Interviewer: What is the target, and where does the minibinder sit?

Designer: It is gamma-glutamylcyclotransferase from a Hadesarchaea archaeon. The site combines loops and helices, with aromatic, aliphatic and charged side chains.

Interviewer: The target sequence is: MTNVFVYGTLMREFRDPRSGEVVTHPRSNVLACYQPAVGRIRGFKLVWPSELNFPFIREDPSGSVRGELYQDVRDETVRRLDEIEGAPSGLFVKKVVEVELEDGRRVDAIVYVGGEELKKMSGWTGESLLP

The binder starts as: SPRRVLSREQLEAARKFALRMMRIYWESLDDEQKEEIQELFNEFEKYFAAGDPKKAQEVFKELMKVISSPVLI

Predicted starting complex, target first:
């Protein structure tokens, strides 16, 4: 059982920083049976290069990223997430982070951070994102 | 800026990245998506070989939309 923090298209409510629209992802069934809690992690920023149809996060000491905490996720679901994110190949890198919940609690969770190839790509067109 | 044109070196890196993404996700894609990827990759190769980085970059963007459709983050 593992806590998981998500910040993009796996969120129930994701605000697309490029359009400003809130998107509900109709096909993100992998976490459908869990109830999320809104949270935030520090030391990262959200990045979305214009060449990609998905965002990622990278380390940024002054940054923070809003997302959703899913608690007590079963190991089989975590293994599926690892494959979806290309973690064995290093496309995303799984890290343990501290999630700050809206009620002030702090909970450790895994998060998928952009790997070295994604980080190199984010410098190409200068597009960085925001919120 | 989003309008910045990639250098030849960056386009070669983009080419390698697309190939890696195809290796990771190929079995997650359906036959129609695989056909679309093959067509887009051939089109990318054409513009890259012709020395048209702007068109190569635009095709790369379309290619990545299909290859990375299984990614949920």
């Amino acid at each position: 059982m593992t806590n998981v923090f998500v910040y993009g298209t796996l969120m129930r409510e994701f605000r697309d920083p490029r359009s400003g629209e809130v998107v509900t992802h109709p096909r993100s069934n992998v976490l459908a049976c869990y109830q999320p809690a809104v949270g935030r992690i520090r030391g990262f920023k959200l990045v979305w290069p214009s060449e990609l149809n998905f965002p990622f996060i990278r380390e940024d000491p002054s940054g923070s990223v809003r997302g959703e905490l899913y608690q007590d996720v079963r190991d089989e679901t975590v293994r599926r997430l690892d494959e979806i994110e290309g973690a064995p190949s290093g496309l995303f890198v799984k890290k343990v982070v501290e999630v700050e919940l809206e009620d002030g609690r702090r909970v450790d969770a895994i998060v998928y951070v952009g790997g070295e190839e994604l980080k190199k790509m984010s410098g190409w067109t200068g597009e960085s994102l925001l919120p | 800026s989003p309008r910045r044109v990639l250098s030849r070196e960056q386009l070669e890196a983009a080419r390698k990245f697309a190939l890696r993404m195809m290796r990771i996700y190929w079995e997650s894609l359906d036959d129609e998506q695989k056909e679309e990827i093959q067509e887009l990759f051939n089109e990318f190769e054409k513009y890259f070989a012709a020395g048209d980085p702007k068109k190569a970059q635009e095709v790369f963007k379309e290619l990545m939309k299909v290859i990375s459709s299984p990614v949920l983050i």

How should we read the results?

Designer: Every structure and binding effect here is predicted by a model, not measured in an experiment. Each candidate is compared with the baseline, the best design so far.

Interviewer: Take binder substitutions R4→E + L6→F + Q10→N + F60→V.

Designer: L6 and Q10 rest on target W124, which R4 grazes, and F60 meets target E51. The modelled interface deteriorates. F6 and N10 keep W124, but E4 and V60 lack steady contacts, so lost packing may contribute.

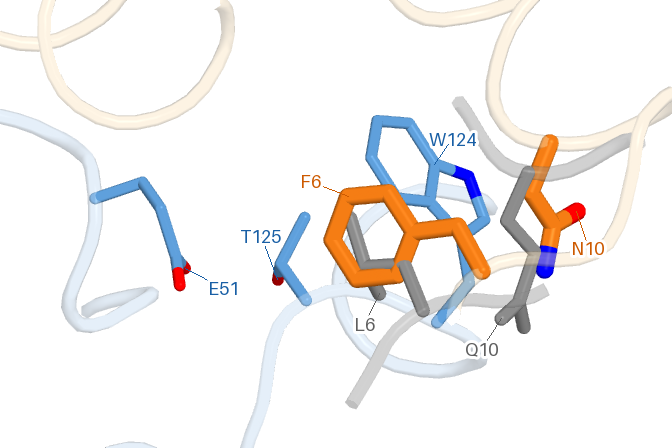
L6→F and Q10→N near target E51, W124 and T125, with old side chains gray, new ones orange and target residues blue. Only one of the repeated predictions is pictured each time, with dashes for its possible hydrogen bonds; the text goes by what most predictions agree on, which may be fewer bonds.

Interviewer: What about M64→K + S68→N?

Designer: In binder helix 3, M64 skims target E51 through N53, and S68 touches target F54. The pair is predicted to weaken binding greatly. No reliable pose emerges; partly burying a lysine could be costly.

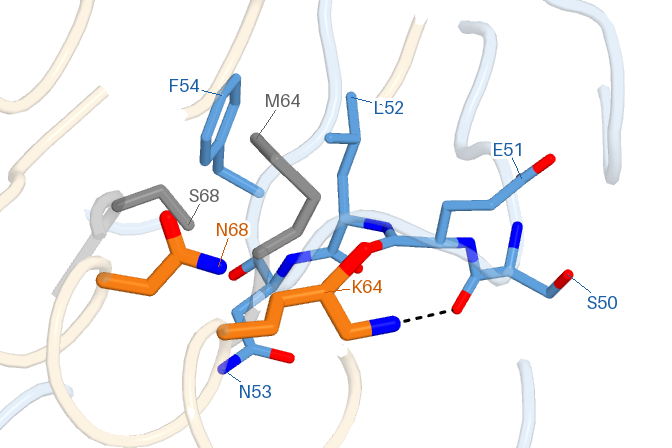
S68→N and M64→K beside target S50 through F54.

Interviewer: And A13→N + Y25→K, in helix 1?

Designer: A13 touches target W124; Y25 lies against target L91 and hydrogen-bonds to target I84's backbone. This candidate is far less likely to bind, by the model. Its placement is uncertain, perhaps because lysine poorly replaces a ring against leucine.

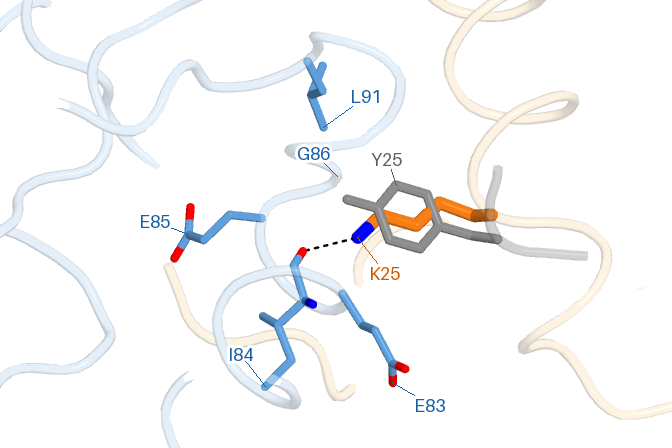
Y25→K near target I84 and L91.

Interviewer: How does L6→I + M21→H + K61→W + L72→F fare?

Designer: The first three contact target W124, L91 and E51 respectively; L72, in the tail, meets target L10, H25 and I84. The set is expected to reduce affinity sharply. Without a dependable structure, the cause stays open.

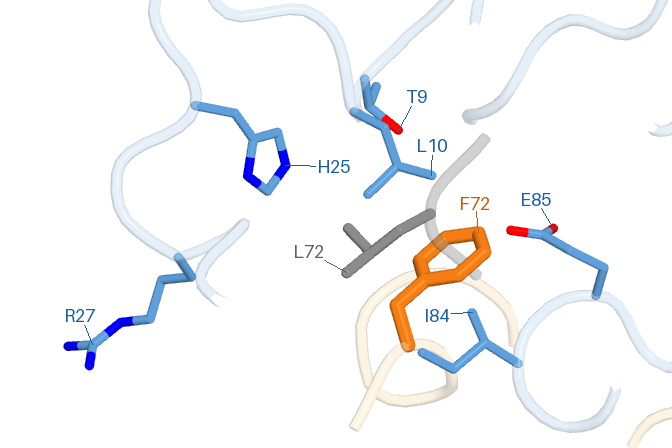
L72→F, laid onto the earlier pose, near target L10, H25 and I84.

Interviewer: Consider Q10→R + A14→L + Y25→F + K65→R.

Designer: Q10 and A14 touch target W124, while Y25 and K65's backbone hydrogen-bond to target I84 and N53 respectively. Predicted binding weakens. L14 adds target M121, but R10 and L6 loosen from W124, and F25 lacks the bonding hydroxyl. Either loss could matter.

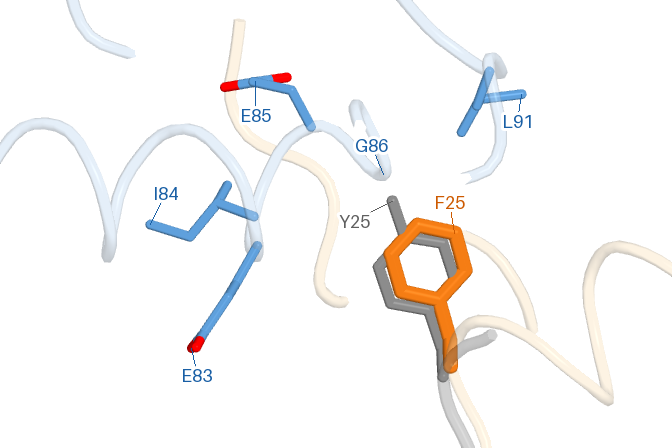
Y25→F beside target I84 and L91.

Interviewer: What happens with R3→H + R20→K?

Designer: R3 has no lasting contact; R20, in helix 1, bonds to target S89's backbone and forms a salt bridge with target E117. The modelled interface improves, making this the baseline. H3 stays free, while K20 keeps both interactions and also packs against S89, suggesting a closer fit.

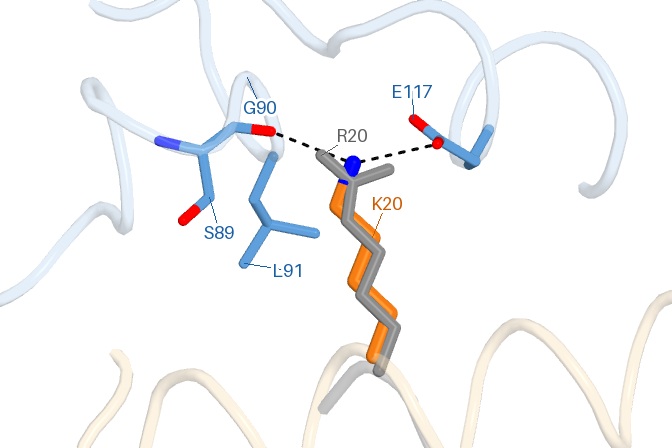
R20→K near target S89 and E117.

Interviewer: And K20→T + M21→Y?

Designer: K20 holds target S89 and E117, and M21 lies against target F54 and L91. Expected affinity drops steeply, and no trustworthy pose remains. Threonine may be too short, or tyrosine too bulky.

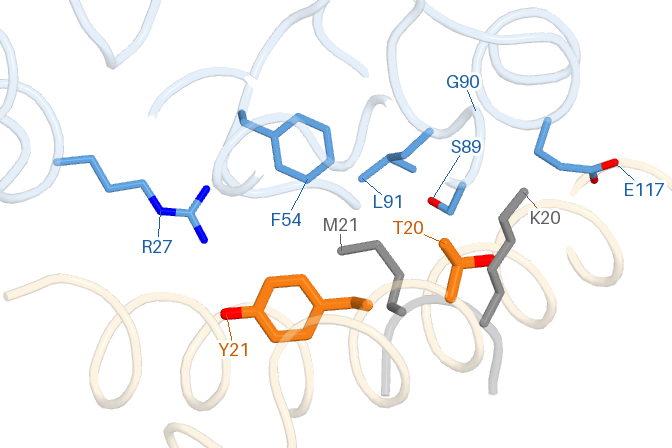
K20→T and M21→Y near target F54, S89, L91 and E117.

Interviewer: What of A13→Q + I24→V + F60→N + V71→A?

Designer: On the target, A13 touches W124, I24 touches S89 and L91, F60 meets E51, and V71 meets F54. The model finds binding much less likely and cannot settle on a placement. Trimming three hydrophobic side chains plausibly removes too much packing.

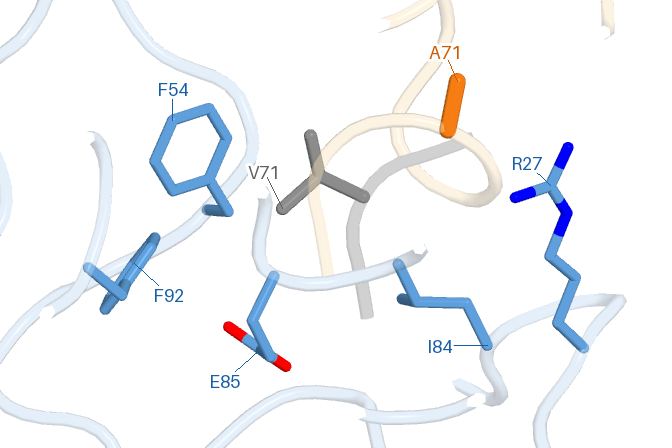
V71→A near target F54 and F92.

Interviewer: How about R4→F + K20→M?

Designer: R4, in the opening loop, now bonds to target W124's backbone; K20 engages target S89 and E117. Predicted binding is essentially unchanged, so the baseline stays. F4 reaches target T125, while M20 merely packs against E117. New packing may offset the lost polar bonds.

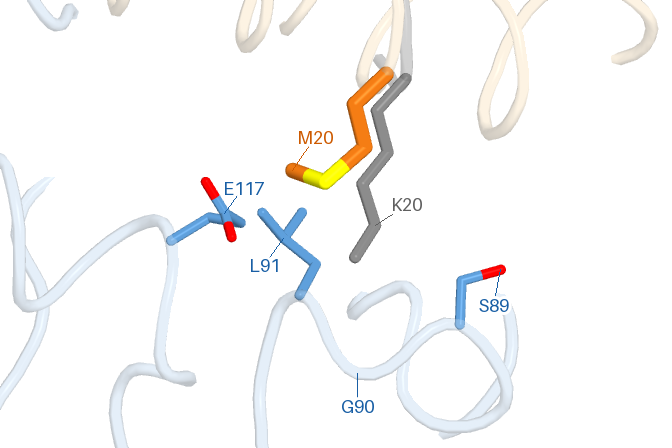
K20→M beside target S89 and E117.

Interviewer: Take R4→T + I24→M + Y25→W + L72→F.

Designer: R4 bonds to target W124, I24 and Y25 share target L91, and L72 meets target L10, R27 and I84. The modelled interface deteriorates badly. The hydrogen bonds from positions 4 and 25 vanish, and binder I73 leaves target E85, possibly through crowding.

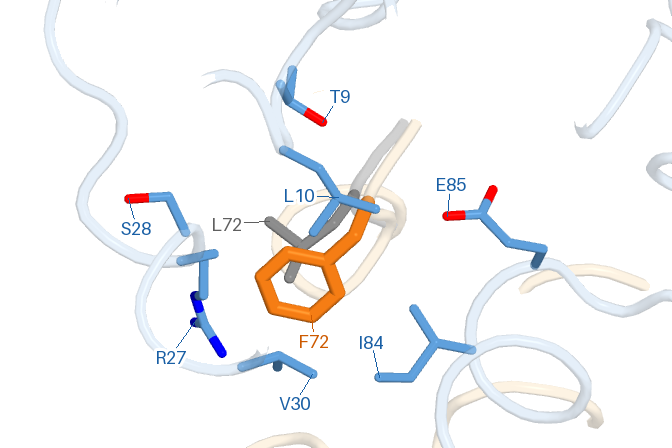
L72→F near target L10, R27 and I84.

Interviewer: And A13→D + L72→A?

Designer: A13 sits on target W124, and L72 against target L10, R27 and I84. This pair is predicted to strengthen binding and is carried forward. D13 only brushes target K120 and W124; A72 touches target L10 and H25. A small side chain may let the tail's backbone settle closer.

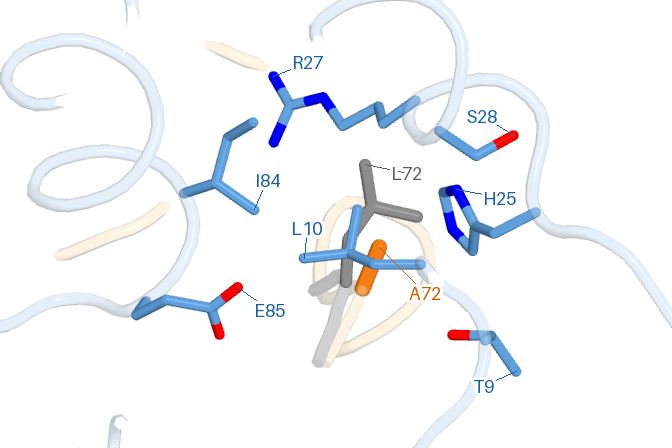
L72→A near target L10, H25, R27 and I84.

Interviewer: What does L6→Q + A72→Y do?

Designer: L6 contacts target W124, and A72 target L10 and H25. The substitutions are expected to reduce affinity. Q6 disengages, Y72 meets target L10 and R27, and binder S69 and P70 lose backbone bonds to target H25 and R27. The ring may displace the tail.

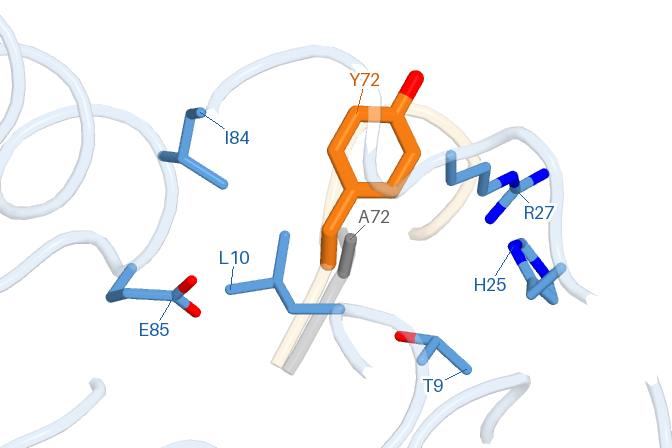
A72→Y beside target L10, H25 and R27.

Interviewer: And A72→R + I73→V?

Designer: Next to A72's contact with target L10 and H25, I73 nestles among target Y7, P55, E85 and F92. Binding becomes less likely, by the model. R72 trades H25 for target I84, V73 loses E85, and backbone bonds to target H25 and R27 disappear, again suggesting a shifted tail.

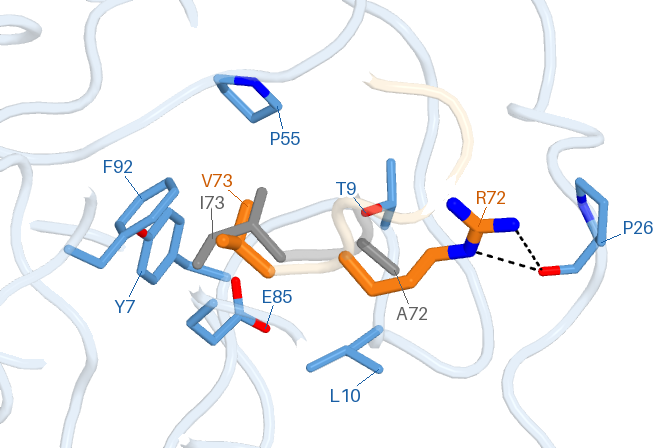
I73→V and A72→R near target Y7, L10, P55 and F92.

Interviewer: Consider K20→I + I73→S.

Designer: K20 pairs with target E117, and I73 fills that partly aromatic pocket. The modelled interface deteriorates. I20 cannot form the salt bridge, and although S73 bonds to target P55's backbone, it probably fills the pocket poorly.

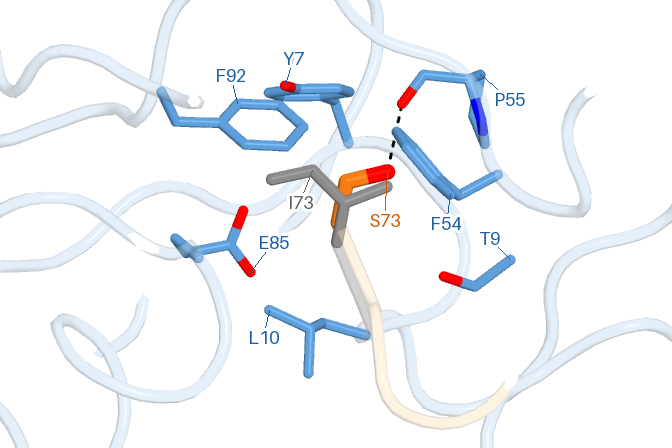
I73→S among target Y7, P55 and F92.

Interviewer: What about K20→R + A72→R?

Designer: K20 contacts target S89 and E117, and A72 target L10 and H25. This is predicted to weaken binding greatly. R20 preserves the polar bonds, but R72 finds no stable partner, and binder V71 releases target H25 and F54. The tail seems the likelier cause.

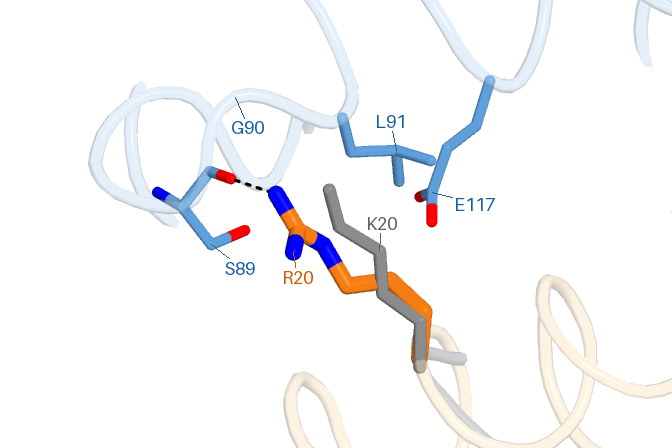
K20→R near target S89 and E117.

Interviewer: How does L6→K + K20→Y + Y25→W + K61→H fare?

Designer: Their target partners include W124, E117, I84 and E51, respectively. Expected affinity falls sharply. K6 switches to a salt bridge with E51, which H61 still touches, but Y20 loses the E117 bridge and W25 the I84 hydrogen bond. Those losses may outweigh the gains.

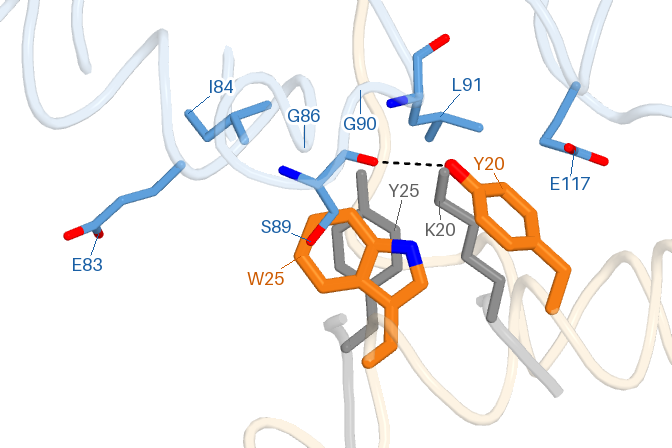
K20→Y and Y25→W near target I84, S89, L91 and E117.

Interviewer: And R4→Y + S28→D + F60→W + K61→R?

Designer: R4 currently lacks a steady partner, S28 grazes target R27, and F60 and K61 touch target E51, with F60 also on target W124. The set is expected to enhance affinity and becomes the baseline. Y4 reaches W124 and W60 target M121, while D28, R61 and D13 form salt bridges with target R27, E51 and K120. Complementary charges and aromatic packing probably help, though their shares are unknown.

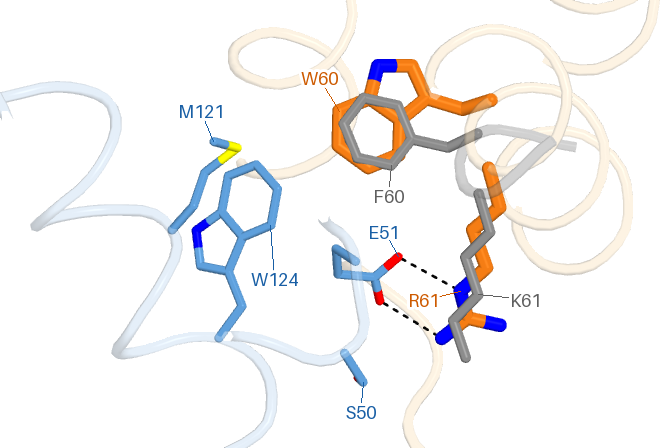
F60→W and K61→R near target E51, M121 and W124.

Interviewer: What of M21→I + A72→N?

Designer: M21 spans target F54 and L91; A72 touches target L10 and H25. The modelled interface deteriorates severely. I21 loses F54, and N72 bonds to target T9 and L10 but leaves H25. The added bonds apparently cannot repay the lost fit.

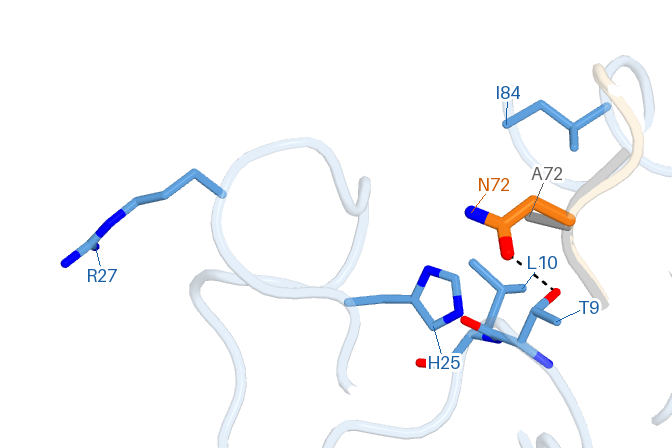
A72→N beside target T9, L10 and H25.

Interviewer: Which design is best overall?

Designer: The one carrying R3→H + R4→Y + A13→D + R20→K + S28→D + F60→W + K61→R + L72→A. By the model, it is far more likely to bind than the start, with a confidently predicted interface. Its sequence is: SPHYVLSREQLEDARKFALKMMRIYWEDLDDEQKEEIQELFNEFEKYFAAGDPKKAQEVWRELMKVISSPVAI

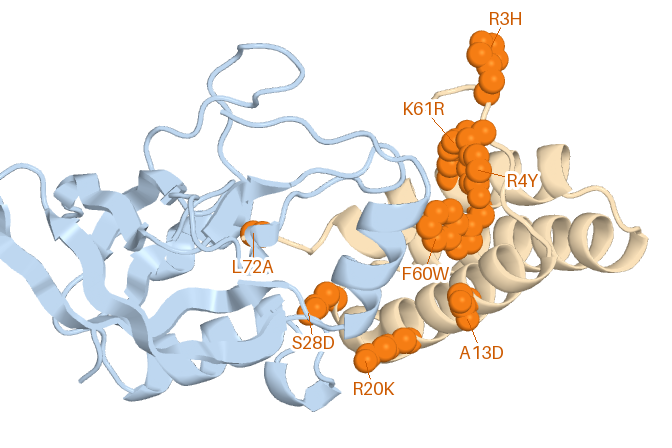
The final complex, with the target pale blue, the binder pale orange and side chains that differ from the start as orange spheres.

Interviewer: What does this target want from a binder?

Designer: Substitutions come in groups, so individual preferences are inferences. The predictions favor hydrophobic F17, M21 and I24 around target L91, alongside Y25 with its bonding hydroxyl. They favor covering target W124 and M121 with residues such as Y4, L6 and W60. Around that packing, they prefer complementary charges: binder D13, K20, D28 and R61 facing target K120, E117, R27 and E51, although methionine at 20 is tolerated in one pairing.

In the tail, they favor small alanine at 72, isoleucine at 73, and a backbone able to bond with target G8, T9, H25 and R27. They disfavor candidates that enlarge position 72, shrink 60 or 73, or replace M21 or Y25.